# A minibinder against a Curtobacterium NlpC/P60 protein

The target is an NlpC/P60 domain-containing protein from Curtobacterium, possibly a single domain of it. Its site consists largely of loops, with contributions from helices and a strand.

Target sequence: MAPAPSSPSKAAGAISYARGQLGEAYVLGGAGPTTWDCSGLVMMAYSSQGIATGGHNVVWQYNYFKSIGRLVPLSQRQPGDILFYSSNGTASGAYHDSIVTSYGTMVEAARPGVGVVERAIWLPNQLMPYVARPSGSL

Starting 88-residue binder: DLFRRPLSDEELRRIVRLMQEQFNLRGVASDDRLVRRLRREIRRRGGARIEELTEVFRRVFARAGYARVARRPDVSTLLQMISWVRAD

The predicted pose of the binder on its target:
């Protein structure tokens, strides 16, 4: 699949889409319209902007953006970037992702019973050292 | 630290319950029976690292009658559930 063009307005659109789902339930395997898992929310937020993410799986999403050269150091993260959490710092241990909404905040489909929330970025020791930038340039 | 220590019996029970709920598998085997089988399989291996636990769960759940469920736990799913149990 061809890489989507980078655009700050598309990053804002993906964030707006994800924020439109605030309060909806987490269900493993969910990709809308009313239930979500972590990678399903990421996938559909960017699909709303015409941007491919590599599929409905955290590891596939990370590897897709790596393959098209869109990984950026975590310290340089911007709104719209995709955060990845990993048990071992590598793609094979990746287990959760979210969309950055500010340097210190994210929107995510968190877990059963919590659902889609916007919150402070947490568990910094579990973050992969790179974010994906699907739509924006630095 | 979330993934560096073994799962306690309580944590295993919570993960078993989550799998039954998320995959709609209730009524096939009791929580206690599944936890005992998981412990037996882990003991046979001389313990299990997190990477090995996915296969342990798959084998135990398959023998308990969950083999036909289209959405089985994979490594990422198990890691997610461990994070849910330990982050709260």
């Amino acid at each position: 699949m061809a890489p989507a063009p980078s655009s700050p307005s598309k990053a804002a659109g993906a964030i707006s889409y994800a924020r439109g789902q605030l309060g909806e339930a987490y269900v493993l395997g969910g990709a809308g319209p009313t239930t979500w898992d972590c990678s399903g929310l990421v996938m559909m937020a960017y699909s709303s902007q015409g941007i491919a993410t590599g599929g409905h799986n955290v590891v596939w999403q990370y590897n897709y953006f790596k393959s098209i050269g869109r990984l950026v150091p975590l310290s340089q993260r911007q709104p719209g970037d995709i955060l990845f959490y990993s048990s071992n710092g590598t793609a094979s241990g990746a287990y959760h992702d979210s969309i950055v909404t500010s340097y210190g905040t994210m929107v995510e489909a968190a877990r059963p019973g919590v659902g889609v929330v916007e919150r402070a970025i947490w568990l910094p020791n579990q973050l992969m050292p790179y974010v994906a930038r699907p739509s924006g340039s630095l | 630290d979330l993934f560096r220590r073994p799962l306690s019996d309580e944590e295993l029970r919570r993960i078993v319950r989550l799998m039954q709920e998320q995959f709609n598998l209730r009524g096939v085997a009791s929580d206690d029976r599944l936890v005992r089988r998981l412990r037996r399989e882990i003991r046979r291996r001389g313990g299990a690292r997190i990477e090995e636990l996915t296969e342990v769960f798959r084998r135990v759940f398959a023998r308990a009658g969950y083999a036909r469920v289209a959405r089985r736990p994979d490594v990422s799913t198990l890691l997610q559930m461990i994070s849910w149990v330990r982050a709260d």

All structures here are computed, and each outcome is a judgment of the modelled interface rather than a measurement. Substitutions always refer to the binder, and the starting design is the first running best.

## Helix 5 and the chain ends

Is the variant with p.Arg71Thr, p.Trp84Asp and p.Ala87Ile a stronger binder? No, it is predicted to be far weaker, and it cannot be placed reliably. Arg71 has no steady contact, but in helix 5, Trp84 lies against target Tyr26, Arg111 and Pro112, and Ala87 against target Trp122. Trading a broad indole for a small carboxylate is the likeliest cause.

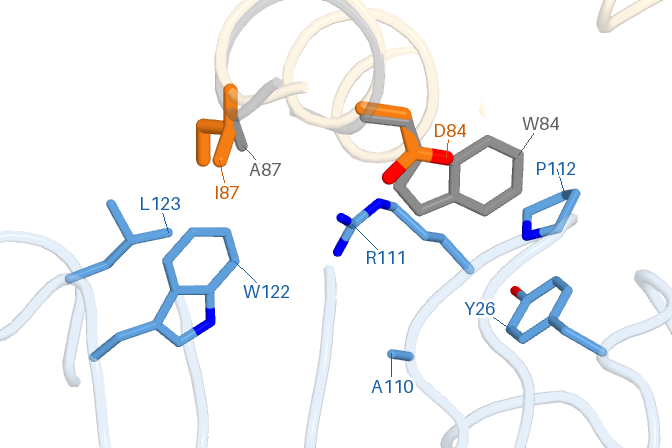
Positions of p.Trp84Asp and p.Ala87Ile near target Tyr26, Arg111 and Trp122, overlaid on the earlier pose, with old side chains gray, new ones orange and target residues blue. Dashes in these pictures mark polar contacts in a single prediction; the text follows the consensus of the predictions, so the two can differ.

What do p.Arg49Ile, p.Tyr66Asp and p.Gln80Asp do to binding? They are predicted to impair it severely. Loop positions 49 and 66 stay off the interface. Asp80 still rests on target Tyr95 but loses glutamine's hydrogen bond to target Tyr26, perhaps being too short. Binder Thr77 gains contact with target Leu28.

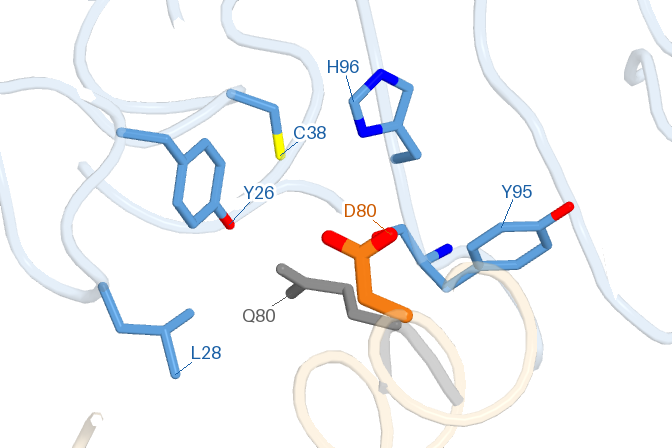
The p.Gln80Asp substitution beside target Tyr26 and Tyr95.

With p.Leu2Asn, p.Asp74Asn and p.Asp88Asn, does binding drop? Yes, it drops steeply in the prediction, leaving no trustworthy pose. Beforehand, these loop residues respectively rest on target Gln126, graze target Asn57 and form a salt bridge with target Arg111. Losing a hydrophobic contact or a charge pair could each matter.

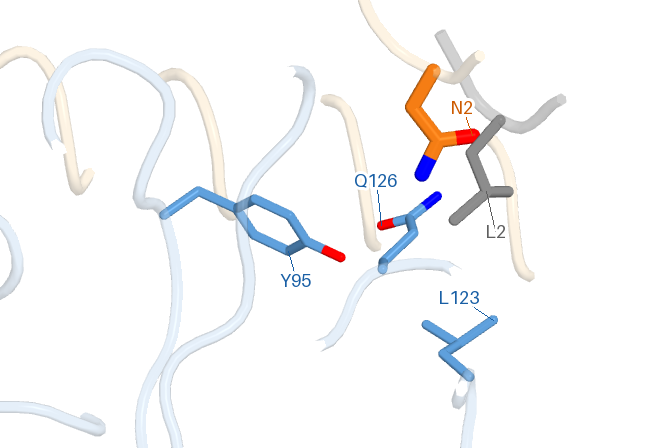
The p.Leu2Asn substitution near target Leu123 and Gln126.

Is the variant with p.Phe3Val, p.Leu79Asn and p.Gln80Ser a weaker or stronger partner? Much weaker, the modelling suggests. Val3 gives up phenylalanine's contacts with target Ser87, Tyr95 and Gln126. Asn79 hydrogen-bonds to target Ser87 and Gly93, where leucine packed, and Ser80 bonds to the target Tyr95 backbone instead of Tyr26. Binder Ser76 loses its bond to the target Ala94 backbone. New polar contacts seem poor compensation for lost packing.

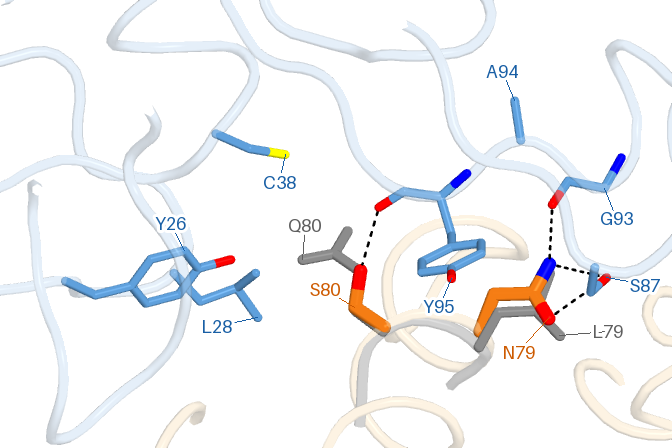
The p.Leu79Asn and p.Gln80Ser substitutions among target Tyr26, Ser87, Gly93 and Tyr95.

Does the variant with p.Ile50Tyr and p.Ala87Gln retain less affinity? No, its predicted affinity is about the same. Position 50, in helix 3, stays clear of the target. Gln87 keeps the contact with target Trp122 and hydrogen-bonds to target Arg111. Binder Asp74 and Gln80 also gain bonds, to target Asn57 and the Tyr95 backbone, without evident benefit.

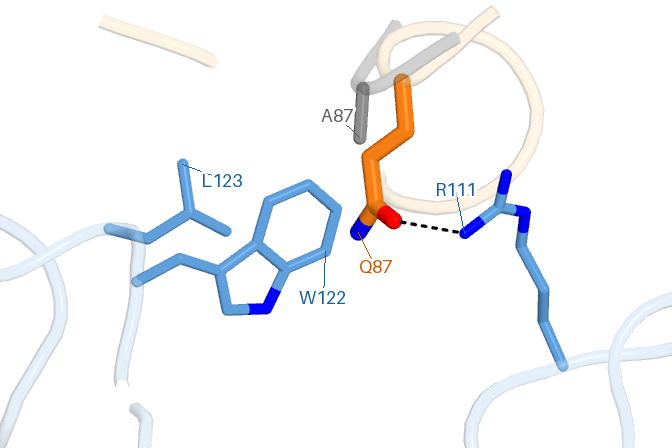
The p.Ala87Gln substitution beside target Arg111 and Trp122.

Were the binder to carry p.Leu79Ile and p.Ser83Gly, how would it fare? Worse than the running best, by prediction. Ile79 keeps target Gly93 and Tyr95 but misses target Ser87, while Gly83 loses serine's contact with target Tyr95. Both residues also favor helices less than those they replace, which may contribute.

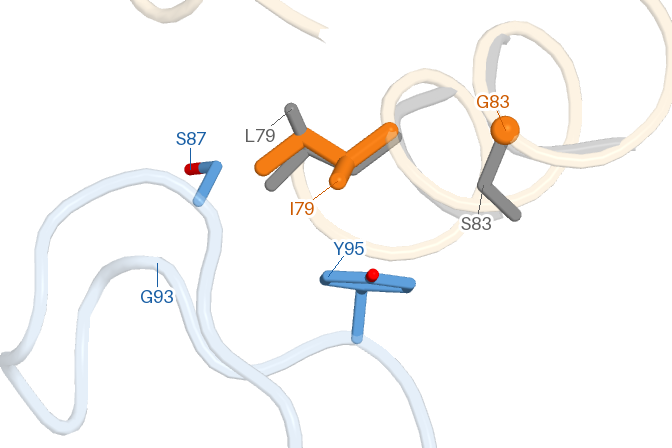
The p.Leu79Ile and p.Ser83Gly substitutions near target Ser87, Gly93 and Tyr95.

Is the variant with p.Trp84Arg and p.Asp88Phe a stronger binder? No, it is computed to be far weaker. Arg84 keeps tryptophan's partners and hydrogen-bonds to target Tyr26, His96 and Ala110. Phe88 trades the salt bridge for broad packing, including against target Tyr95 and Trp122. However, binder Gln22 and Gln80 lose their bonds to target Leu28 and Tyr26. Placing a positive charge beside target Arg111 while removing a negative one may also hurt.

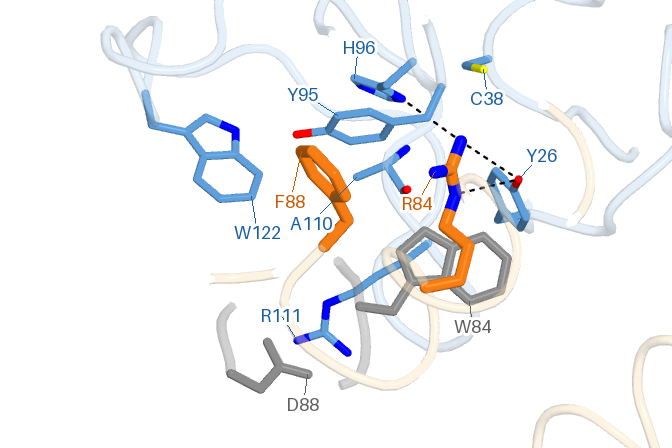
The p.Trp84Arg and p.Asp88Phe substitutions among target Tyr26, His96, Arg111 and Trp122.

## The N-terminal loop, helix 1 and the edge of the site

What do p.Phe3Glu and p.Gln22Ile do to binding? They impair it greatly in the model, and the binder's placement becomes uncertain. Glutamate replaces the ring that meets target Tyr95. In helix 1, isoleucine's side chain cannot reproduce glutamine's hydrogen bond to the target Leu28 backbone. Either loss could be responsible.

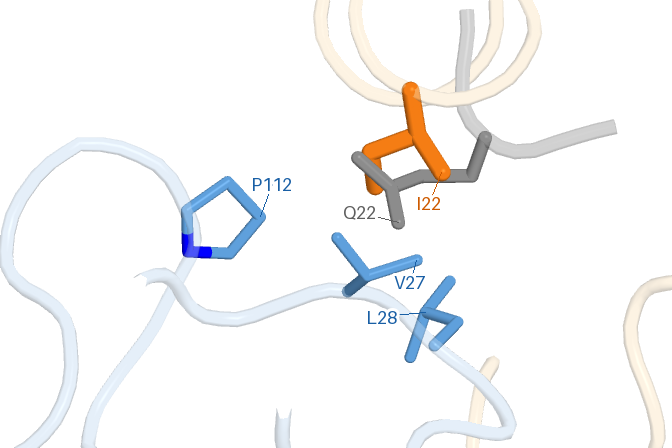
The p.Gln22Ile substitution near target Val27, Leu28 and Pro112.

With p.Phe3Met and p.Leu79Tyr, does binding drop? Yes, a sharp fall is predicted. Met3 reaches target Ser87 and Tyr95 but no longer Gln126. Tyr79 keeps leucine's partners and adds a hydrogen bond to target Ser87. Its bulk may shift helix 5, since binder Gln80 switches its bond from target Tyr26 to the Tyr95 backbone.

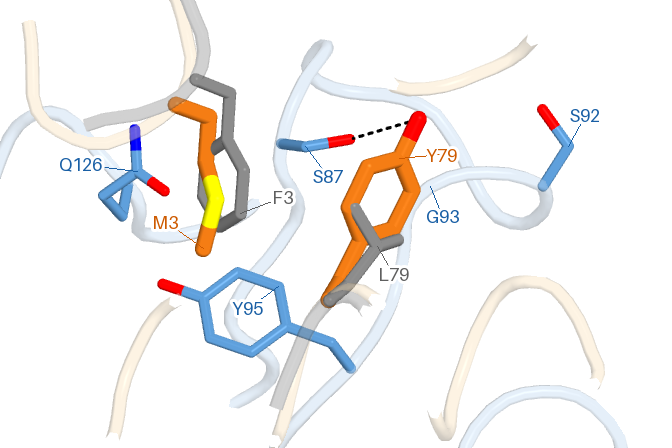
The p.Leu79Tyr and p.Phe3Met substitutions around target Ser87, Tyr95 and Gln126.

Is the variant with p.Asp74Ala and p.Ala87Ser a weaker or stronger partner? Apparently neither, as modelled. Ala74 gives up a marginal contact with target Asn57, and Ser87 only brushes target Trp122 and Leu123. Binder Ser76 loses its bond to target Ala94 while Gln80 gains one to target Tyr95. These two substituted positions seem tolerant.

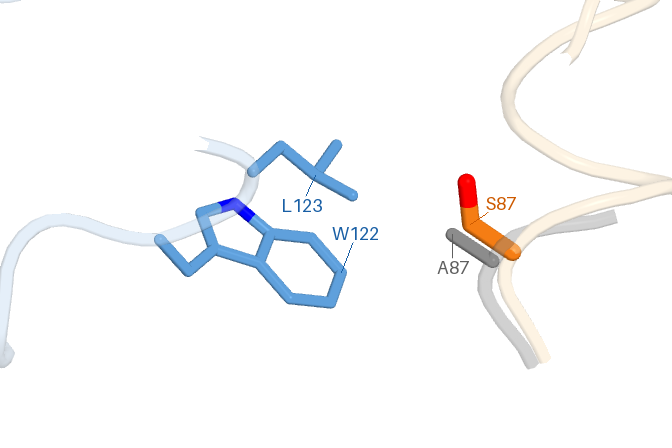
The p.Ala87Ser substitution beside target Trp122 and Leu123.

Does the variant with p.Gln22Glu, p.Thr77Ser and p.Ala87Glu retain less affinity? Yes, it is expected to retain less. Glu22 keeps glutamine's contacts with target Leu28, which Ser77 no longer grazes. Glu87 stays on target Trp122 and forms a salt bridge with target Arg111, but binder Leu2 leaves target Gln126. The contacts offer no clear explanation.

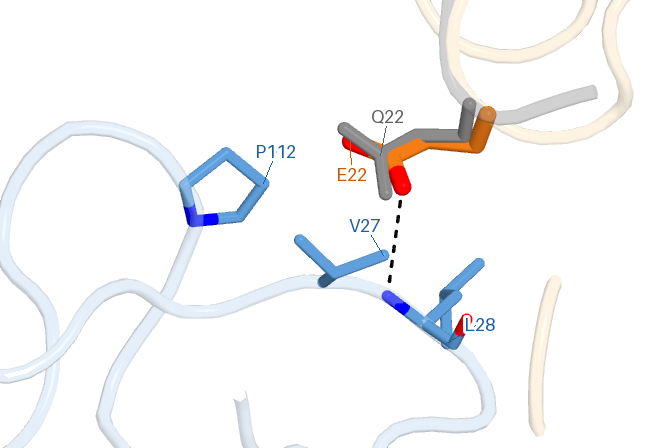
The p.Gln22Glu substitution near target Val27 and Leu28.

Were the binder to carry p.Leu2Val and p.Phe3Ile, how would it fare? The prediction puts it below the running best. Val2 merely skims target Ser87 and Gln126, and Ile3 holds none of phenylalanine's contacts. These smaller, branched side chains probably lack the reach.

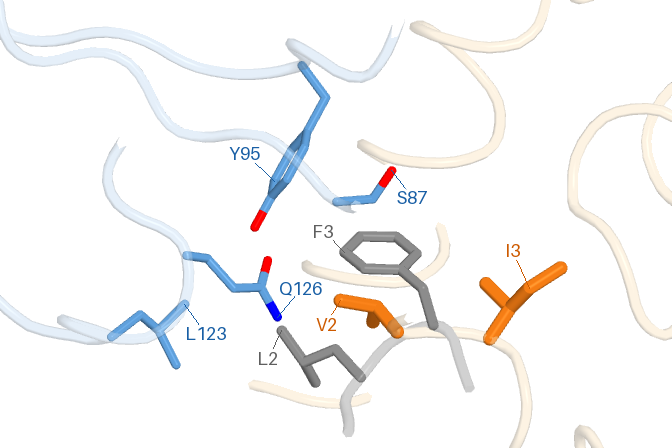
The p.Leu2Val and p.Phe3Ile substitutions near target Ser87, Tyr95 and Gln126.

Is the variant with p.Phe3Leu and p.Gln22Ile a stronger binder? No, it is predicted to be much weaker, with no dependable binding arrangement. Position 3 stays hydrophobic but loses its ring, and position 22 again loses the amide that bonds to target Leu28. Both Ile22 variants also lack Phe3, so the effects cannot be separated.

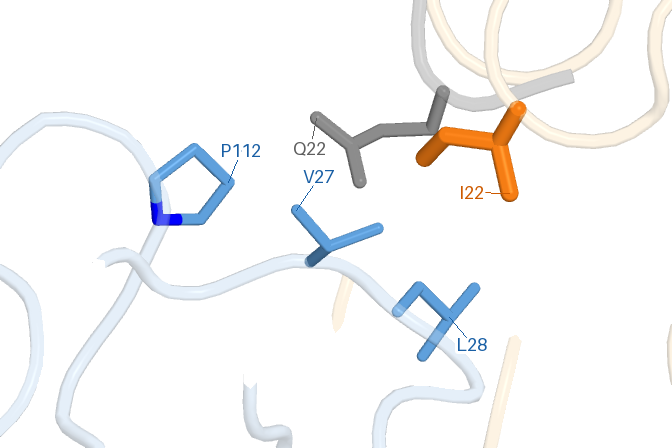
The p.Gln22Ile substitution alongside target Leu28 and Pro112.

## Outlying positions and the contact face

What do p.Asp31Thr and p.Arg49Ala do to binding? They are predicted to enhance it, and this variant becomes the running best. Neither position, in helix 2 and a loop, contacts the target before or after. Binder Gln80 gains a bond to the target Tyr95 backbone and Ala87 reaches target Leu123, so the effect is presumably indirect.

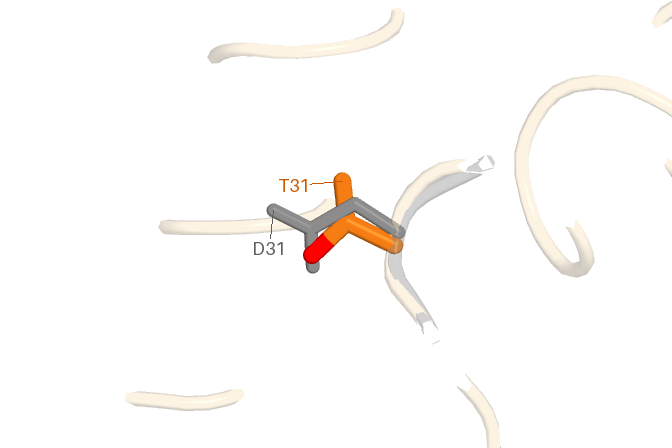
The p.Asp31Thr substitution, with no target residue close enough to draw.

With p.Leu2Val and p.Phe3Tyr, does binding drop? Yes, the computed drop is large. Tyr3 keeps phenylalanine's partners, but Val2 lets go of target Gln126, and binder Ala87 loses target Trp122 and Leu123. Keeping an aromatic ring at position 3 appears insufficient alone.

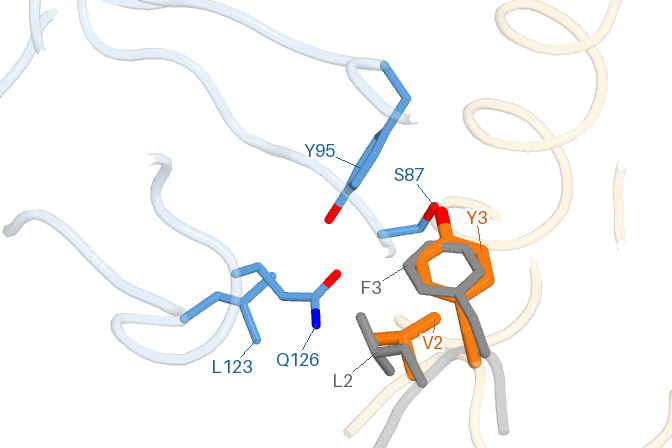
The p.Phe3Tyr and p.Leu2Val substitutions near target Tyr95, Leu123 and Gln126.

Is the variant with p.Arg71Lys, p.Val75Asp and p.Gln80His a weaker or stronger partner? Far weaker, it appears from the model. Position 71 remains out of contact, and Asp75 loses valine's light touch on target Ser92. His80 keeps target Tyr95 and reaches Cys38 but drops the bond to target Tyr26. Every replacement of Gln80 loses that bond, suggesting it matters, though none comes alone.

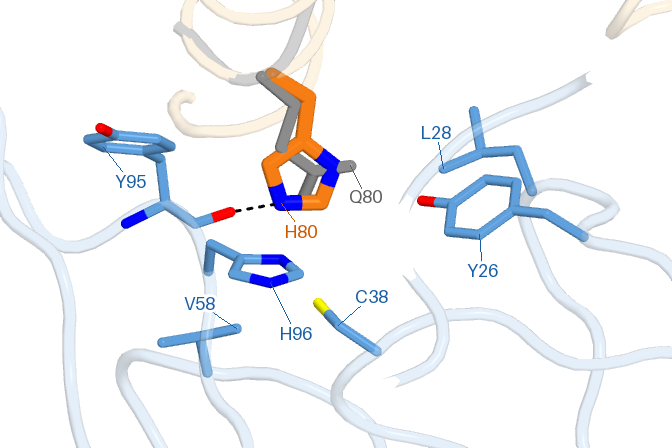
The p.Gln80His substitution among target Tyr26, Cys38 and Tyr95.

Does the variant with p.Asn24Arg, p.Met81Phe and p.Ala87Leu retain less affinity? No, it is predicted to hold more, and all three substitutions carry forward. Loop residue Arg24 newly brushes target Val27. Phe81 settles against target Leu28, which methionine only grazed, and Leu87 offers target Trp122 and Leu123 a larger side chain than alanine. Fuller hydrophobic packing is a plausible reason, though the credit cannot be divided.

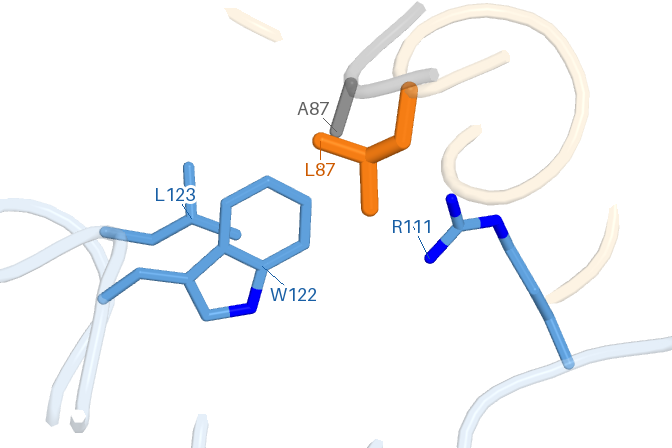
The p.Ala87Leu substitution beside target Trp122 and Leu123.

Were the binder to carry p.Gln20Arg and p.Pro73Leu, how would it fare? Better, by prediction, making this the new running best. Position 20 in helix 1 and loop position 73 have no steady target contact before or after, so the contacts leave this gain unexplained.

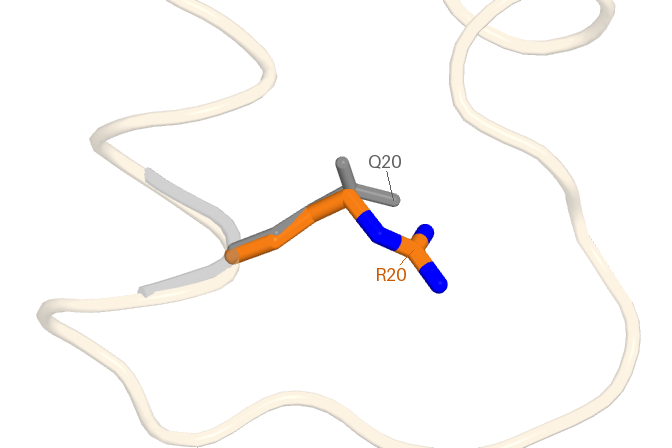
The p.Gln20Arg substitution, with no target residue near enough to show.

Is the variant with p.Leu2Tyr and p.Gln22Phe a stronger binder? No, it is expected to be far weaker. Tyr2 loses leucine's contact with target Gln126. Phe22 keeps target Leu28 and Pro112 and adds Val27, but forfeits the backbone hydrogen bond. The extra packing seems not to repay these losses.

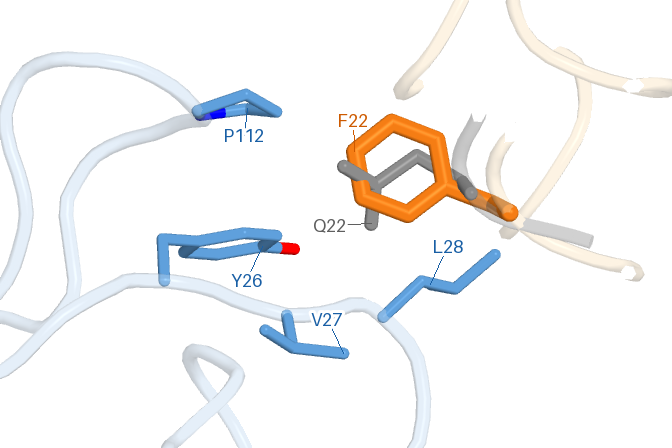
The p.Gln22Phe substitution among target Val27, Leu28 and Pro112.

## The whole interface

The best design carries p.Gln20Arg, p.Asn24Arg, p.Asp31Thr, p.Arg49Ala, p.Pro73Leu, p.Met81Phe and p.Ala87Leu. It is predicted to bind far better than the start, with a confidently modelled interface.

Final sequence: DLFRRPLSDEELRRIVRLMREQFRLRGVASTDRLVRRLRREIRRRGGAAIEELTEVFRRVFARAGYARVARRLDVSTLLQFISWVRLD

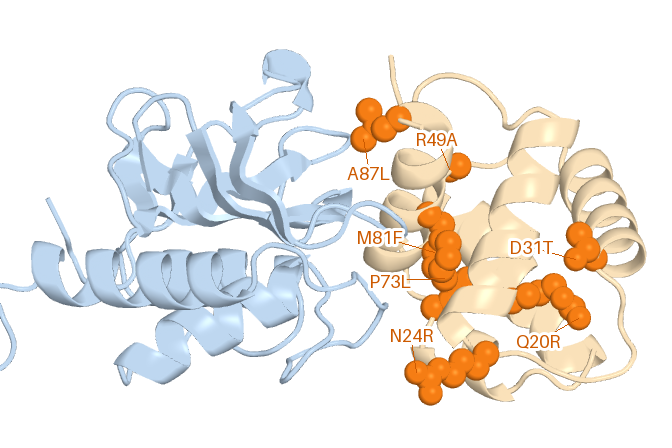
The final complex, with the target pale blue, the binder pale orange and side chains that differ from the start as orange spheres.

Although substitutions always come in groups, the predictions favor a consistent pattern. The binder's Phe3, Leu79 and Ser83 gather around target Tyr95, Leu2 meets target Gln126, and Trp84 covers target Tyr26, Arg111 and Pro112. Glutamines at binder positions 22 and 80 supply hydrogen bonds to the target's Leu28 backbone and Tyr26. Hydrophobic Phe23 and Phe81 suit target Leu28, while binder position 87 tolerates variety, with leucine against target Trp122 and Leu123 in the best design.

The predictions argue against shrinking the binder's hydrophobic anchors, putting charge at position 84, or giving up either glutamine's hydrogen bond. They favor keeping these anchors and filling out the nonpolar contacts beside them over adding polar bonds for their own sake.